The starting design is an 81-residue minibinder that lays two helices across the β-strands of its target, a DUF4936 family protein from Oxalobacteraceae.

Target: MDLYIYYRVATERAPQLAHTVTAMQAELSRRHQVASALKRRPEVKDGHHTWMEVYLDIPDDFTTHVAQAALKSGADTLIEGQRHAELFISESSTSGSSCA

Starting design: SLNLAGKSKAELEREYAELGAEAQEVLDEMYQEYKRERRALLARGDRAGVRRLRREFFRERLDVADDFLDDFGEYERAIAQ

Here is the predicted structure of the unmutated complex.
């Protein structure tokens, strides 16, 4: 299961955002053994870039850990608007069969 | 740009939630297609193709996310009024 989080960041806040999120991701990786990345769209729109955090093969409760880490580090204060989180099932689901 | 004039806060919040669900659905479909293509390339041993596909996937995902963030931003500003 993979987690993607995207948001807008003003260009002047890019160095602080990158530093804060990279440090947060390193701590999360050490605690939870989760591979991560931080990506940025190269185009500027209205003085902002679109950023994306990537977390691969996450444990079930990891979304809560990332949300708490973002609050604790202050990463939430560096962005425009909300963090938008998307959770993806990395395997075809073996749907629970119903016995009828 | 969205025309949000005259909508109540309750209407805006409902539409914002629906937009979130739409974004999840669109981005999930992109992810599932990426996985299928990646699996096919790996089955052929085409590792350069996998690396190229992954770069394209992240680029396209950022482009789609950027489009949704335009609309999310309009709702967020309108709801904060």
């Amino acid at each position: 299961m993979d987690l993607y989080i995207y948001y807008r960041v003003a260009t002047e806040r890019a160095p602080q955002l990158a530093h804060t999120v990279t440090a947060m991701q390193a701590e999360l990786s050490r605690r939870h053994q989760v591979a991560s990345a931080l990506k940025r769209r190269p185009e500027v729109k209205d003085g902002h870039h679109t950023w994306m955090e990537v977390y691969l093969d996450i444990p079930d409760d990891f979304t809560t850990h990332v949300a708490q880490a973002a609050l604790k580090s202050g990463a939430d204060t560096l962005i425009e608007g909300q963090r938008h989180a998307e959770l993806f099932i990395s395997e075809s689901s073996t749907s629970g069969s119903s016995c009828a | 740009s969205l025309n949000l004039a005259g909508k109540s806060k309750a209407e805006l919040e409902r539409e914002y939630a629906e937009l979130g669900a739409e974004a999840q659905e669109v981005l999930d479909e992109m992810y599932q297609e990426y996985k299928r293509e990646r699996r096919a390339l790996l089955a052929r041993g085409d590792r350069a193709g996998v690396r190229r596909l992954r770069r394209e996937f992240f680029r396209e995902r950022l482009d789609v996310a950027d489009d949704f963030l335009d609309d999310f931003g309009e709702y967020e500003r309108a709801i904060a009024q």

On binder helix 1, L27 and Y31 meet a largely aromatic patch around target Y4, Y6 and F88. On helix 2, F58, R61 and L62 surround target M52, while L69 and F72 lie against target Y6 and H84. Binder D63, D66 and D70 face a basic cluster formed by target R8, R41 and K45. All structures here are modelled, and their binding effects are computed rather than measured.

## Variant 1

Q: Binder L69 nestles among target Y6, Y7, R8, T50 and H84. What does L69H do?

A: The variant ranks far lower than the start and cannot be placed reliably on the target. A flat, polar ring is probably a poor substitute for leucine in this enclosed site.

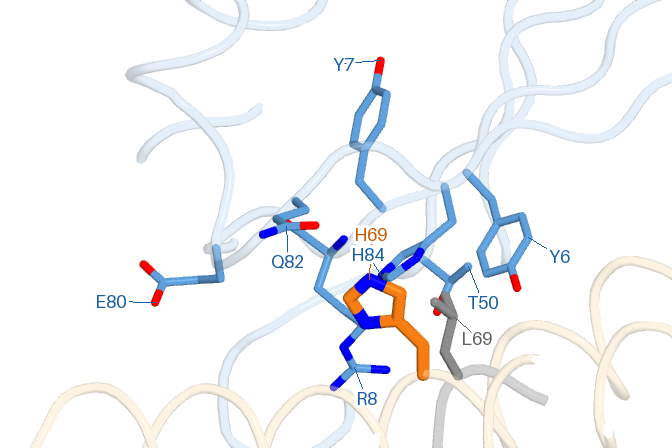
L69H beside target Y6, R8 and H84, with the old side chain gray, the new one orange and target residues blue. Each close-up shows one of several predicted models, with close polar atoms joined by dashes; a bond that most other predictions lack is treated as absent in the text.

## Variant 2

Q: Binder F72 rests on target Y6 and H84. How does F72Y compare?

A: It is predicted to be neutral, so the start remains the running best. Tyrosine keeps those contacts and adds a hydrogen bond to target Y6, which may only repay the cost of taking the hydroxyl out of water.

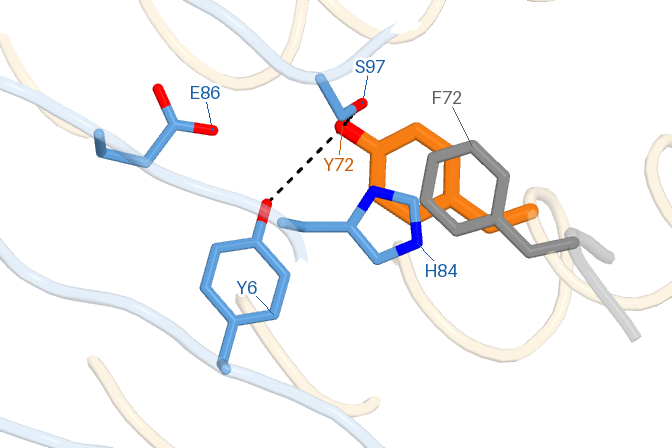
F72Y with target Y6, H84 and E86.

## Variant 3

Q: Binder D28 lies against target F88. What follows from D28S?

A: The modelled interface improves, and D28S is carried forward. Serine also touches F88, so the contacts alone do not explain the gain. Removing a charge from beside a nonpolar ring is a plausible reason.

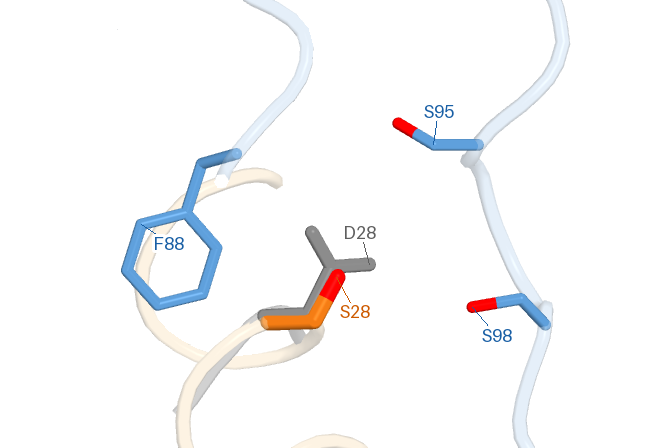
D28S next to target F88.

## Variant 4

Q: Binder S28 now meets target F88. What about S28N?

A: The two rank about level, and serine stays. Asparagine still touches F88. Binder R61 gains a hydrogen bond to target Y4, while binder F57 and F58 leave that ring and F58 also loses target K39. Either uncharged side chain seems acceptable here.

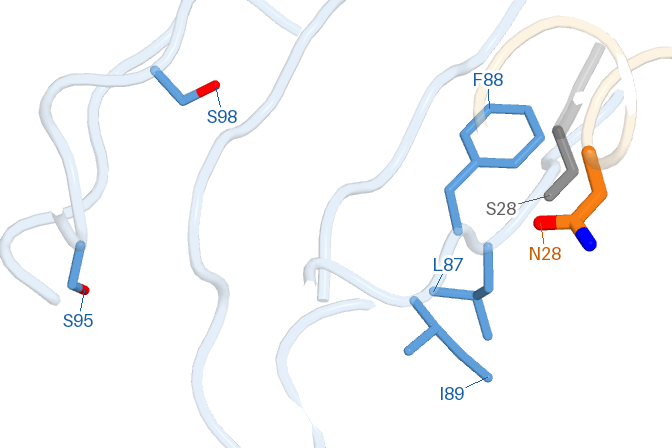
S28N with target L87, F88 and I89.

## Variant 5

Q: Binder E25 has no steady partner, D66 forms salt bridges with target R8, R41 and K45 and a hydrogen bond with T50, and binder L69 sits by target Y6. How do E25Y, D66E and L69D fare together?

A: They come out far behind in the prediction, with no dependable pose. Burying a charge in place of L69 is a likely cause, though the mutations are not separated.

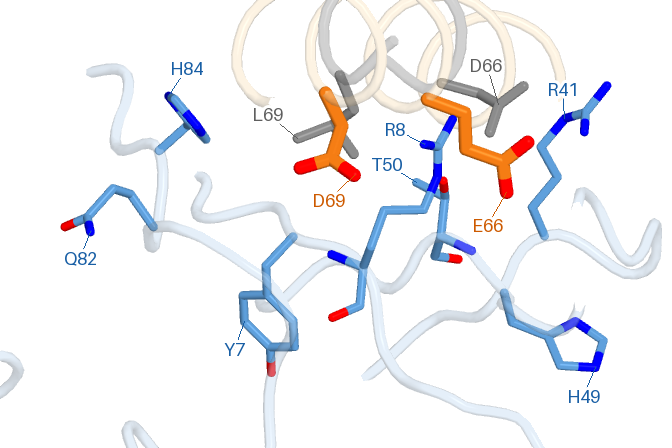
D66E and L69D laid onto the earlier design's pose, near target R8, R41 and T50.

## Variant 6

Q: In the running best, binder Y16 only grazes target Q82 and H84. What is the effect of Y16W?

A: The calculation strongly disfavors it, and the binder's placement becomes uncertain. Such light contacts do not explain so large a loss, although the bigger ring may lack room.

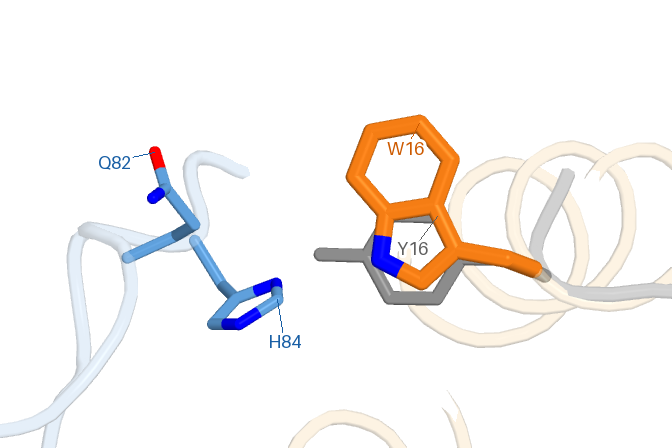
Y16W laid onto the earlier design's pose, by target Q82 and H84.

## Variant 7

Q: Binder A23 brushes target Y6 and E86, binder E29 makes no lasting contact, and F72 leans on target Y6 and H84. What do A23N, E29L and F72L do?

A: This variant ranks lower. N23 hydrogen-bonds to target E86, which also gains a salt bridge from binder R61, and L29 stays unengaged. However, L72 only skims target H84, binder L27 loses target Y6, and L69 loses target T50. The lost packing may outweigh the new contacts.

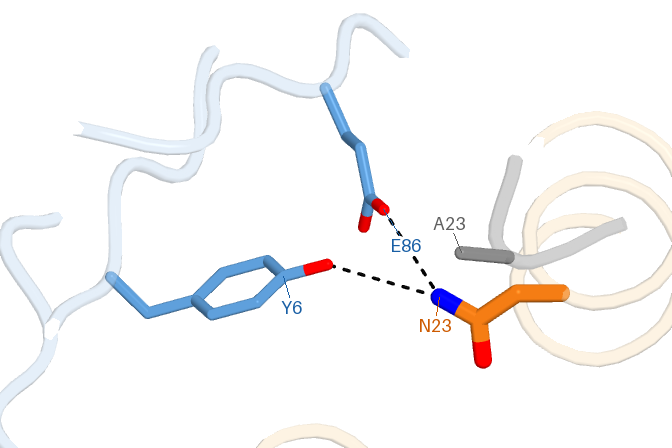
A23N with target Y6 and E86.

## Variant 8

Q: Binder K35 has no steady contact, D63 pairs with target R41 close to E43, and binder A65 touches target Y6. What happens with K35S, D63W and A65N?

A: The modelled interface deteriorates sharply, leaving no reliable pose. Losing the salt bridge or crowding target Y6 could each contribute.

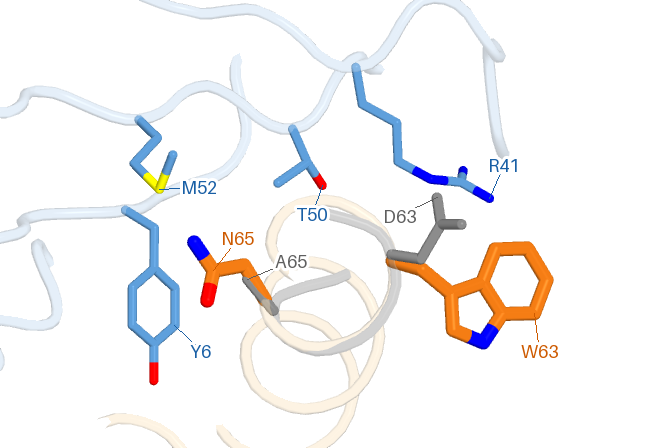
A65N and D63W laid onto the earlier design's pose, with target Y6 and R41.

## Variant 9

Q: Binder F58 covers target Y4, K39 and M52. How does F58S fare?

A: It is predicted to be highly deleterious, and no clear binding mode emerges. Serine is probably too small and polar to cover the surface that the ring does.

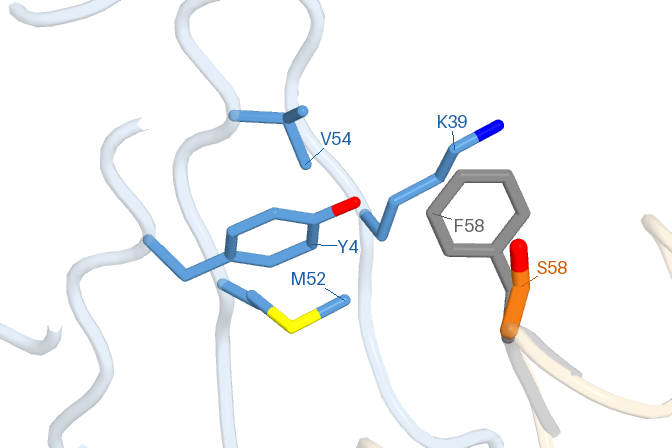
F58S laid onto the earlier design's pose, among target Y4, K39, M52 and V54.

## Variant 10

Q: Binder E29 is unengaged, Q32 hydrogen-bonds to the backbone of target I89, and binder F58 meets target Y4, K39 and M52. What comes of E29S, Q32A and F58Y?

A: The combination ranks far lower. The binder shifts, with Y58 hydrogen-bonding to the backbone of target G81, and neither S29 nor A32 holds a contact. Binder L27 and R61 leave target F88. The added hydroxyl or the missing Q32 bond might destabilize the original pose.

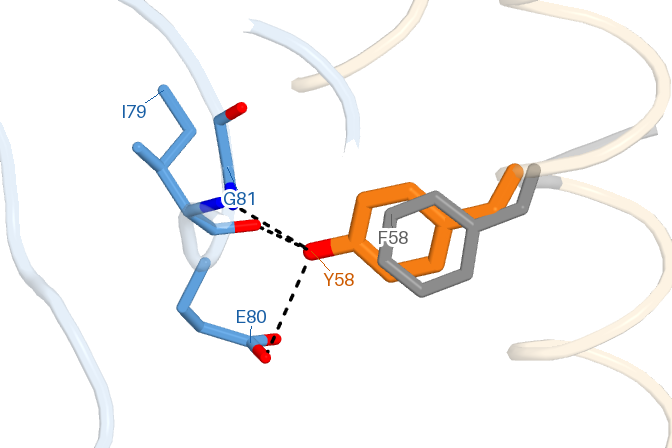
F58Y near target I79, E80 and G81, with the old binder laid onto the new pose.

## Variant 11

Q: Binder L69 reaches target Y6, Y7, R8, T50 and H84. What does the isomeric swap L69I do?

A: It falls far behind in the prediction. Isoleucine keeps the other partners but misses target H84, which also loses its hydrogen bond to binder E76. Alongside L69H, this suggests that the site needs leucine's shape as well as its hydrophobicity.

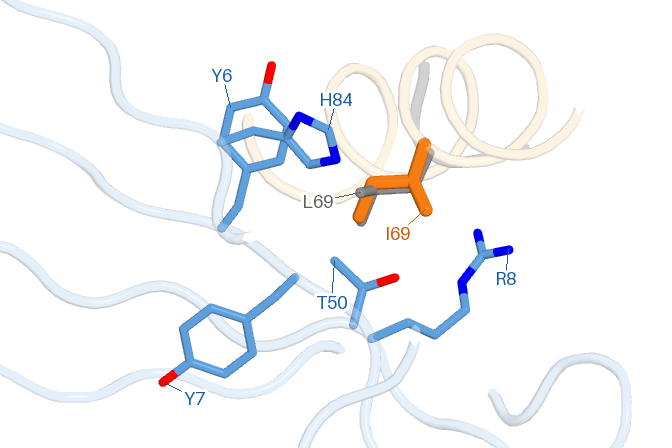
L69I among target Y6, Y7, R8, T50 and H84.

## Variant 12

Q: Binder L62 sits against target R41, T50 and M52. Where does L62Y rank?

A: It ranks much lower. Tyrosine keeps R41 and M52 but loses T50. Binder Y31 and F57 also come off target Y4, and Y31 loses its hydrogen bond to target D2. The bulkier ring may lever the helices away from the strands.

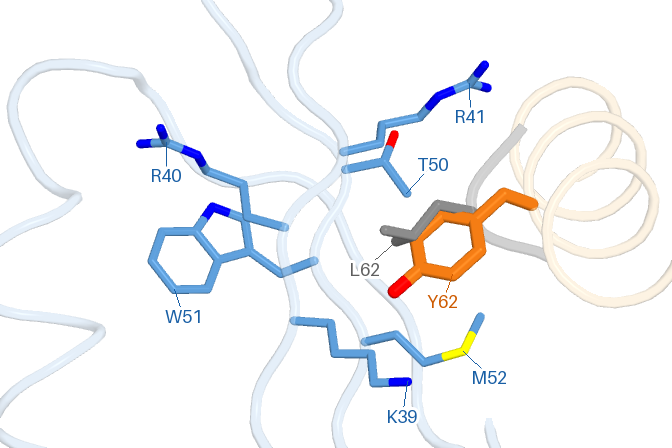
L62Y with target R41, T50 and M52.

## Variant 13

Q: Binder Q24 touches target E86 and hydrogen-bonds to the L87 backbone, while binder L69 and F72 share target Y6 and H84. What results from Q24L, L69Y and F72N?

A: The set is heavily disfavored by the calculation and yields no trustworthy pose. Earlier single mutations make L69Y a suspect, but the other two may also matter.

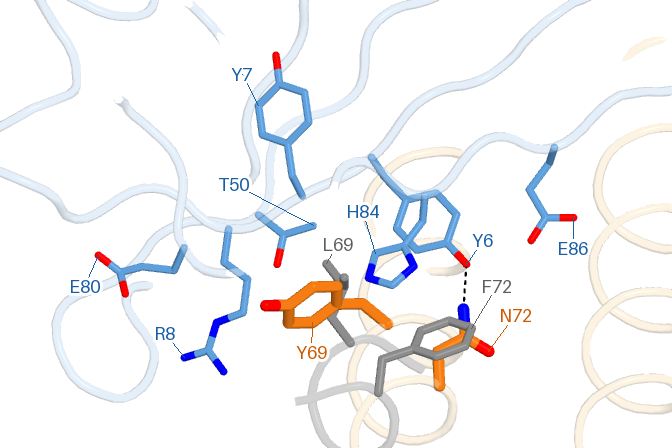
L69Y and F72N near target Y6, R8 and H84.

## Variant 14

Q: Binder L27 contacts target Y6, E86 and F88; binder R61 contacts target Y4, M52 and F88; and binder F72 contacts target Y6 and H84. How do L27M, R61K and F72V compare?

A: The modelled interface deteriorates. In a different pose, M27 meets target D2, K61 touches target L56 and forms salt bridges with D2 and D57, and binder V72 retains only target Y6. The new ion pairs apparently cannot replace the original packing.

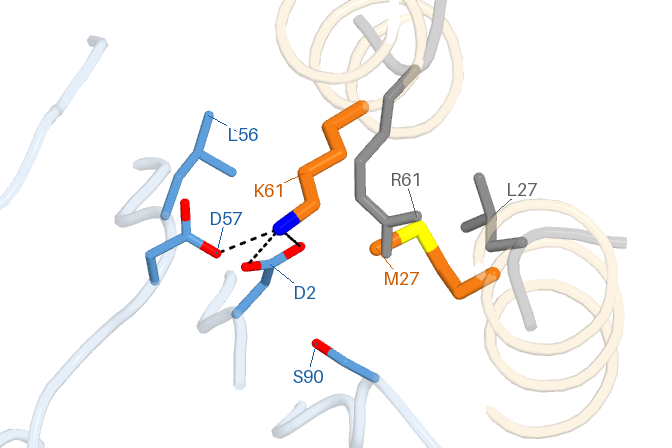
R61K and L27M by target D2, L56 and D57, with the old binder laid onto the new pose.

## Variant 15

Q: Binder D63 pairs with target R41, and binder L69 and F72 adjoin target Y6 and H84. What is predicted for D63E, L69Y and F72K?

A: They are predicted to be strongly deleterious, and the pose is unresolved. Extra bulk at 69 and a charge at 72 plausibly disrupt the same patch, though neither is isolated.

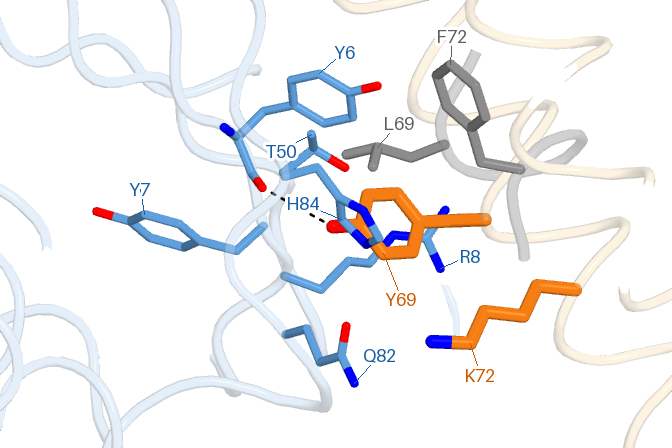
L69Y and F72K with target Y6, T50 and H84.

## Variant 16

Q: Binder F57 leans against target Y4. What does F57H change?

A: The variant comes out ahead in the prediction, so F57H joins D28S in the running best. Histidine makes only glancing contact with Y4, while binder F58 now reaches target V54. The smaller ring may let its neighbour settle more closely.

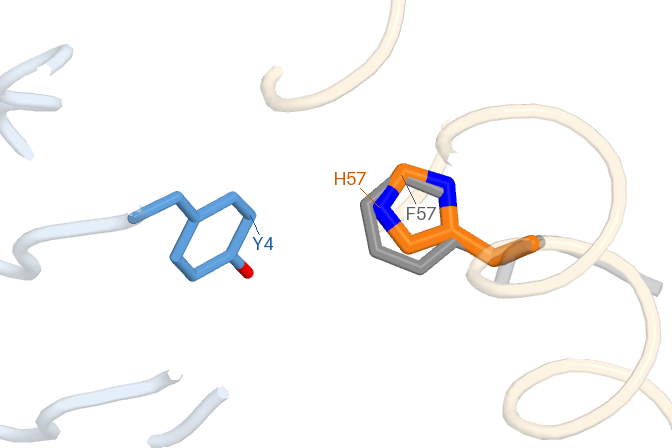
F57H beside target Y4.

## Variant 17

Q: Binder R39 just reaches target S92. How does R39L fare?

A: The ranking is essentially unchanged, and the mutation is not kept. Leucine finds no steady partner, as might be expected at the edge of an interface.

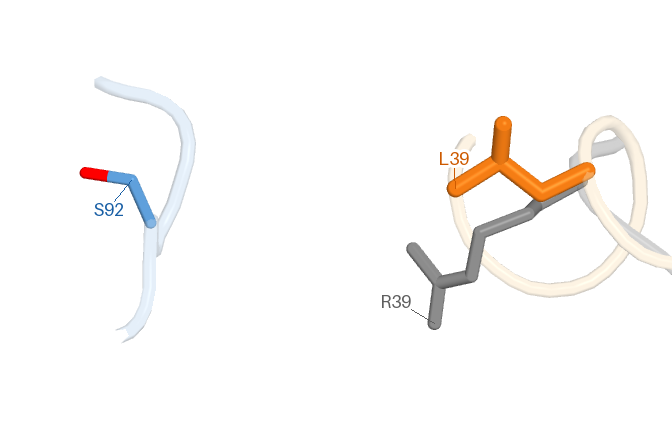
R39L near target S92.

## Variant 18

Q: Binder Q24 engages target E86 and the L87 backbone, binder S28 touches target F88, and binder R61 spans target Y4, M52 and F88. What do Q24H, S28N and R61M do?

A: The calculation favors them, and all three enter the running best. H24 hydrogen-bonds to target E86 and, like N28, touches target F88. M61 keeps arginine's partners, and binder H57 gains a hydrogen bond to target Y4. Uncharged methionine may suit this nonpolar patch better, but no single mutation can be credited; S28N alone is neutral in variant 4.

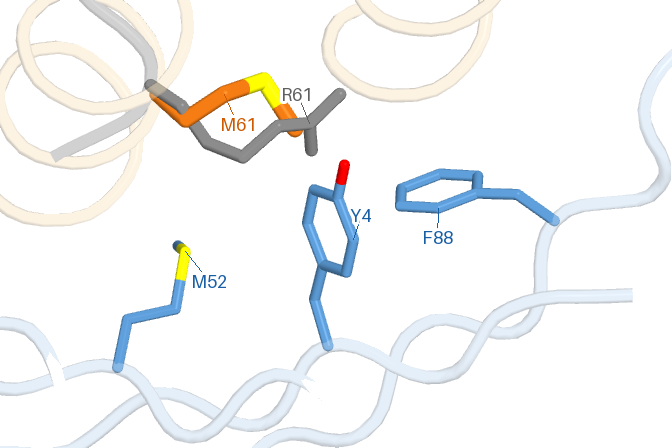
R61M among target Y4, M52 and F88.

## Variant 19

Q: Binder M61 lies on target Y4, M52 and F88; binder D66 bonds to the target's basic cluster and T50; and binder E76 touches target Q82 and hydrogen-bonds to H84. What about M61Y, D66L and E76F?

A: The variant ranks lower and is set aside. Y61 keeps the same partners, L66 rests on target R41 and K45, and F76 meets target Q82. The salt bridges and hydrogen bonds of the replaced acids are gone, which probably outweighs gains such as a hydrogen bond from binder Y16 to target Q82.

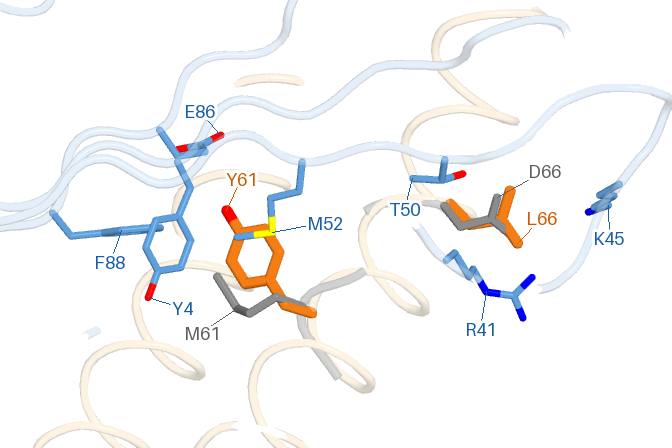
D66L and M61Y with target Y4, R41, K45 and M52.

## What the target wants

The best design overall is variant 18, which carries Q24H, D28N, F57H and R61M relative to the start. It ranks far higher than the start, and its interface is predicted with confidence.

Final design: SLNLAGKSKAELEREYAELGAEAHEVLNEMYQEYKRERRALLARGDRAGVRRLRREHFREMLDVADDFLDDFGEYERAIAQ

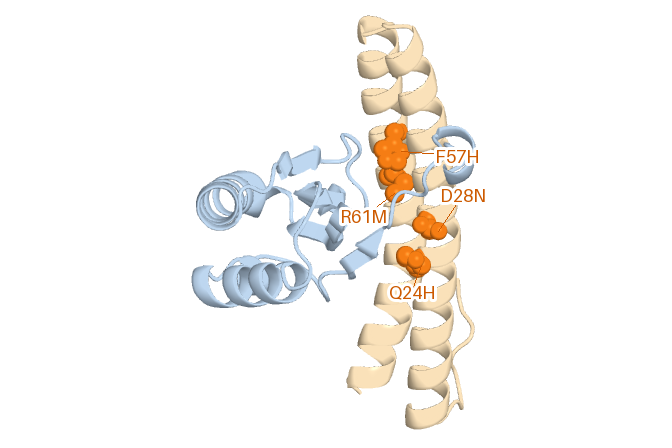
The final complex, with the target pale blue, the binder pale orange and side chains that differ from the start as orange spheres.

The predictions favor a closely fitted hydrophobic face on binder helix 2. Single mutations give the clearest support to L69 between target Y6 and H84, L62 by target R41 and T50, and F58 over target Y4 and K39. Binder L27 and Y31 extend this face to target F88, and position 72 accepts phenylalanine or tyrosine.

Near target Y4 and F88, the calculation favors histidine at binder position 57 and serine or asparagine at 28, with H24 and M61 supported only as part of a combination. Opposite target R8, R41 and K45, the best-ranked design keeps acids at binder positions 63, 66 and 70, although none is tested alone.

The predictions argue against polar replacements at binder positions 58 and 69, larger rings at 16 and 62, and even a change of branching at 69. They favor preserving this packing over trading it for extra hydrogen bonds or salt bridges.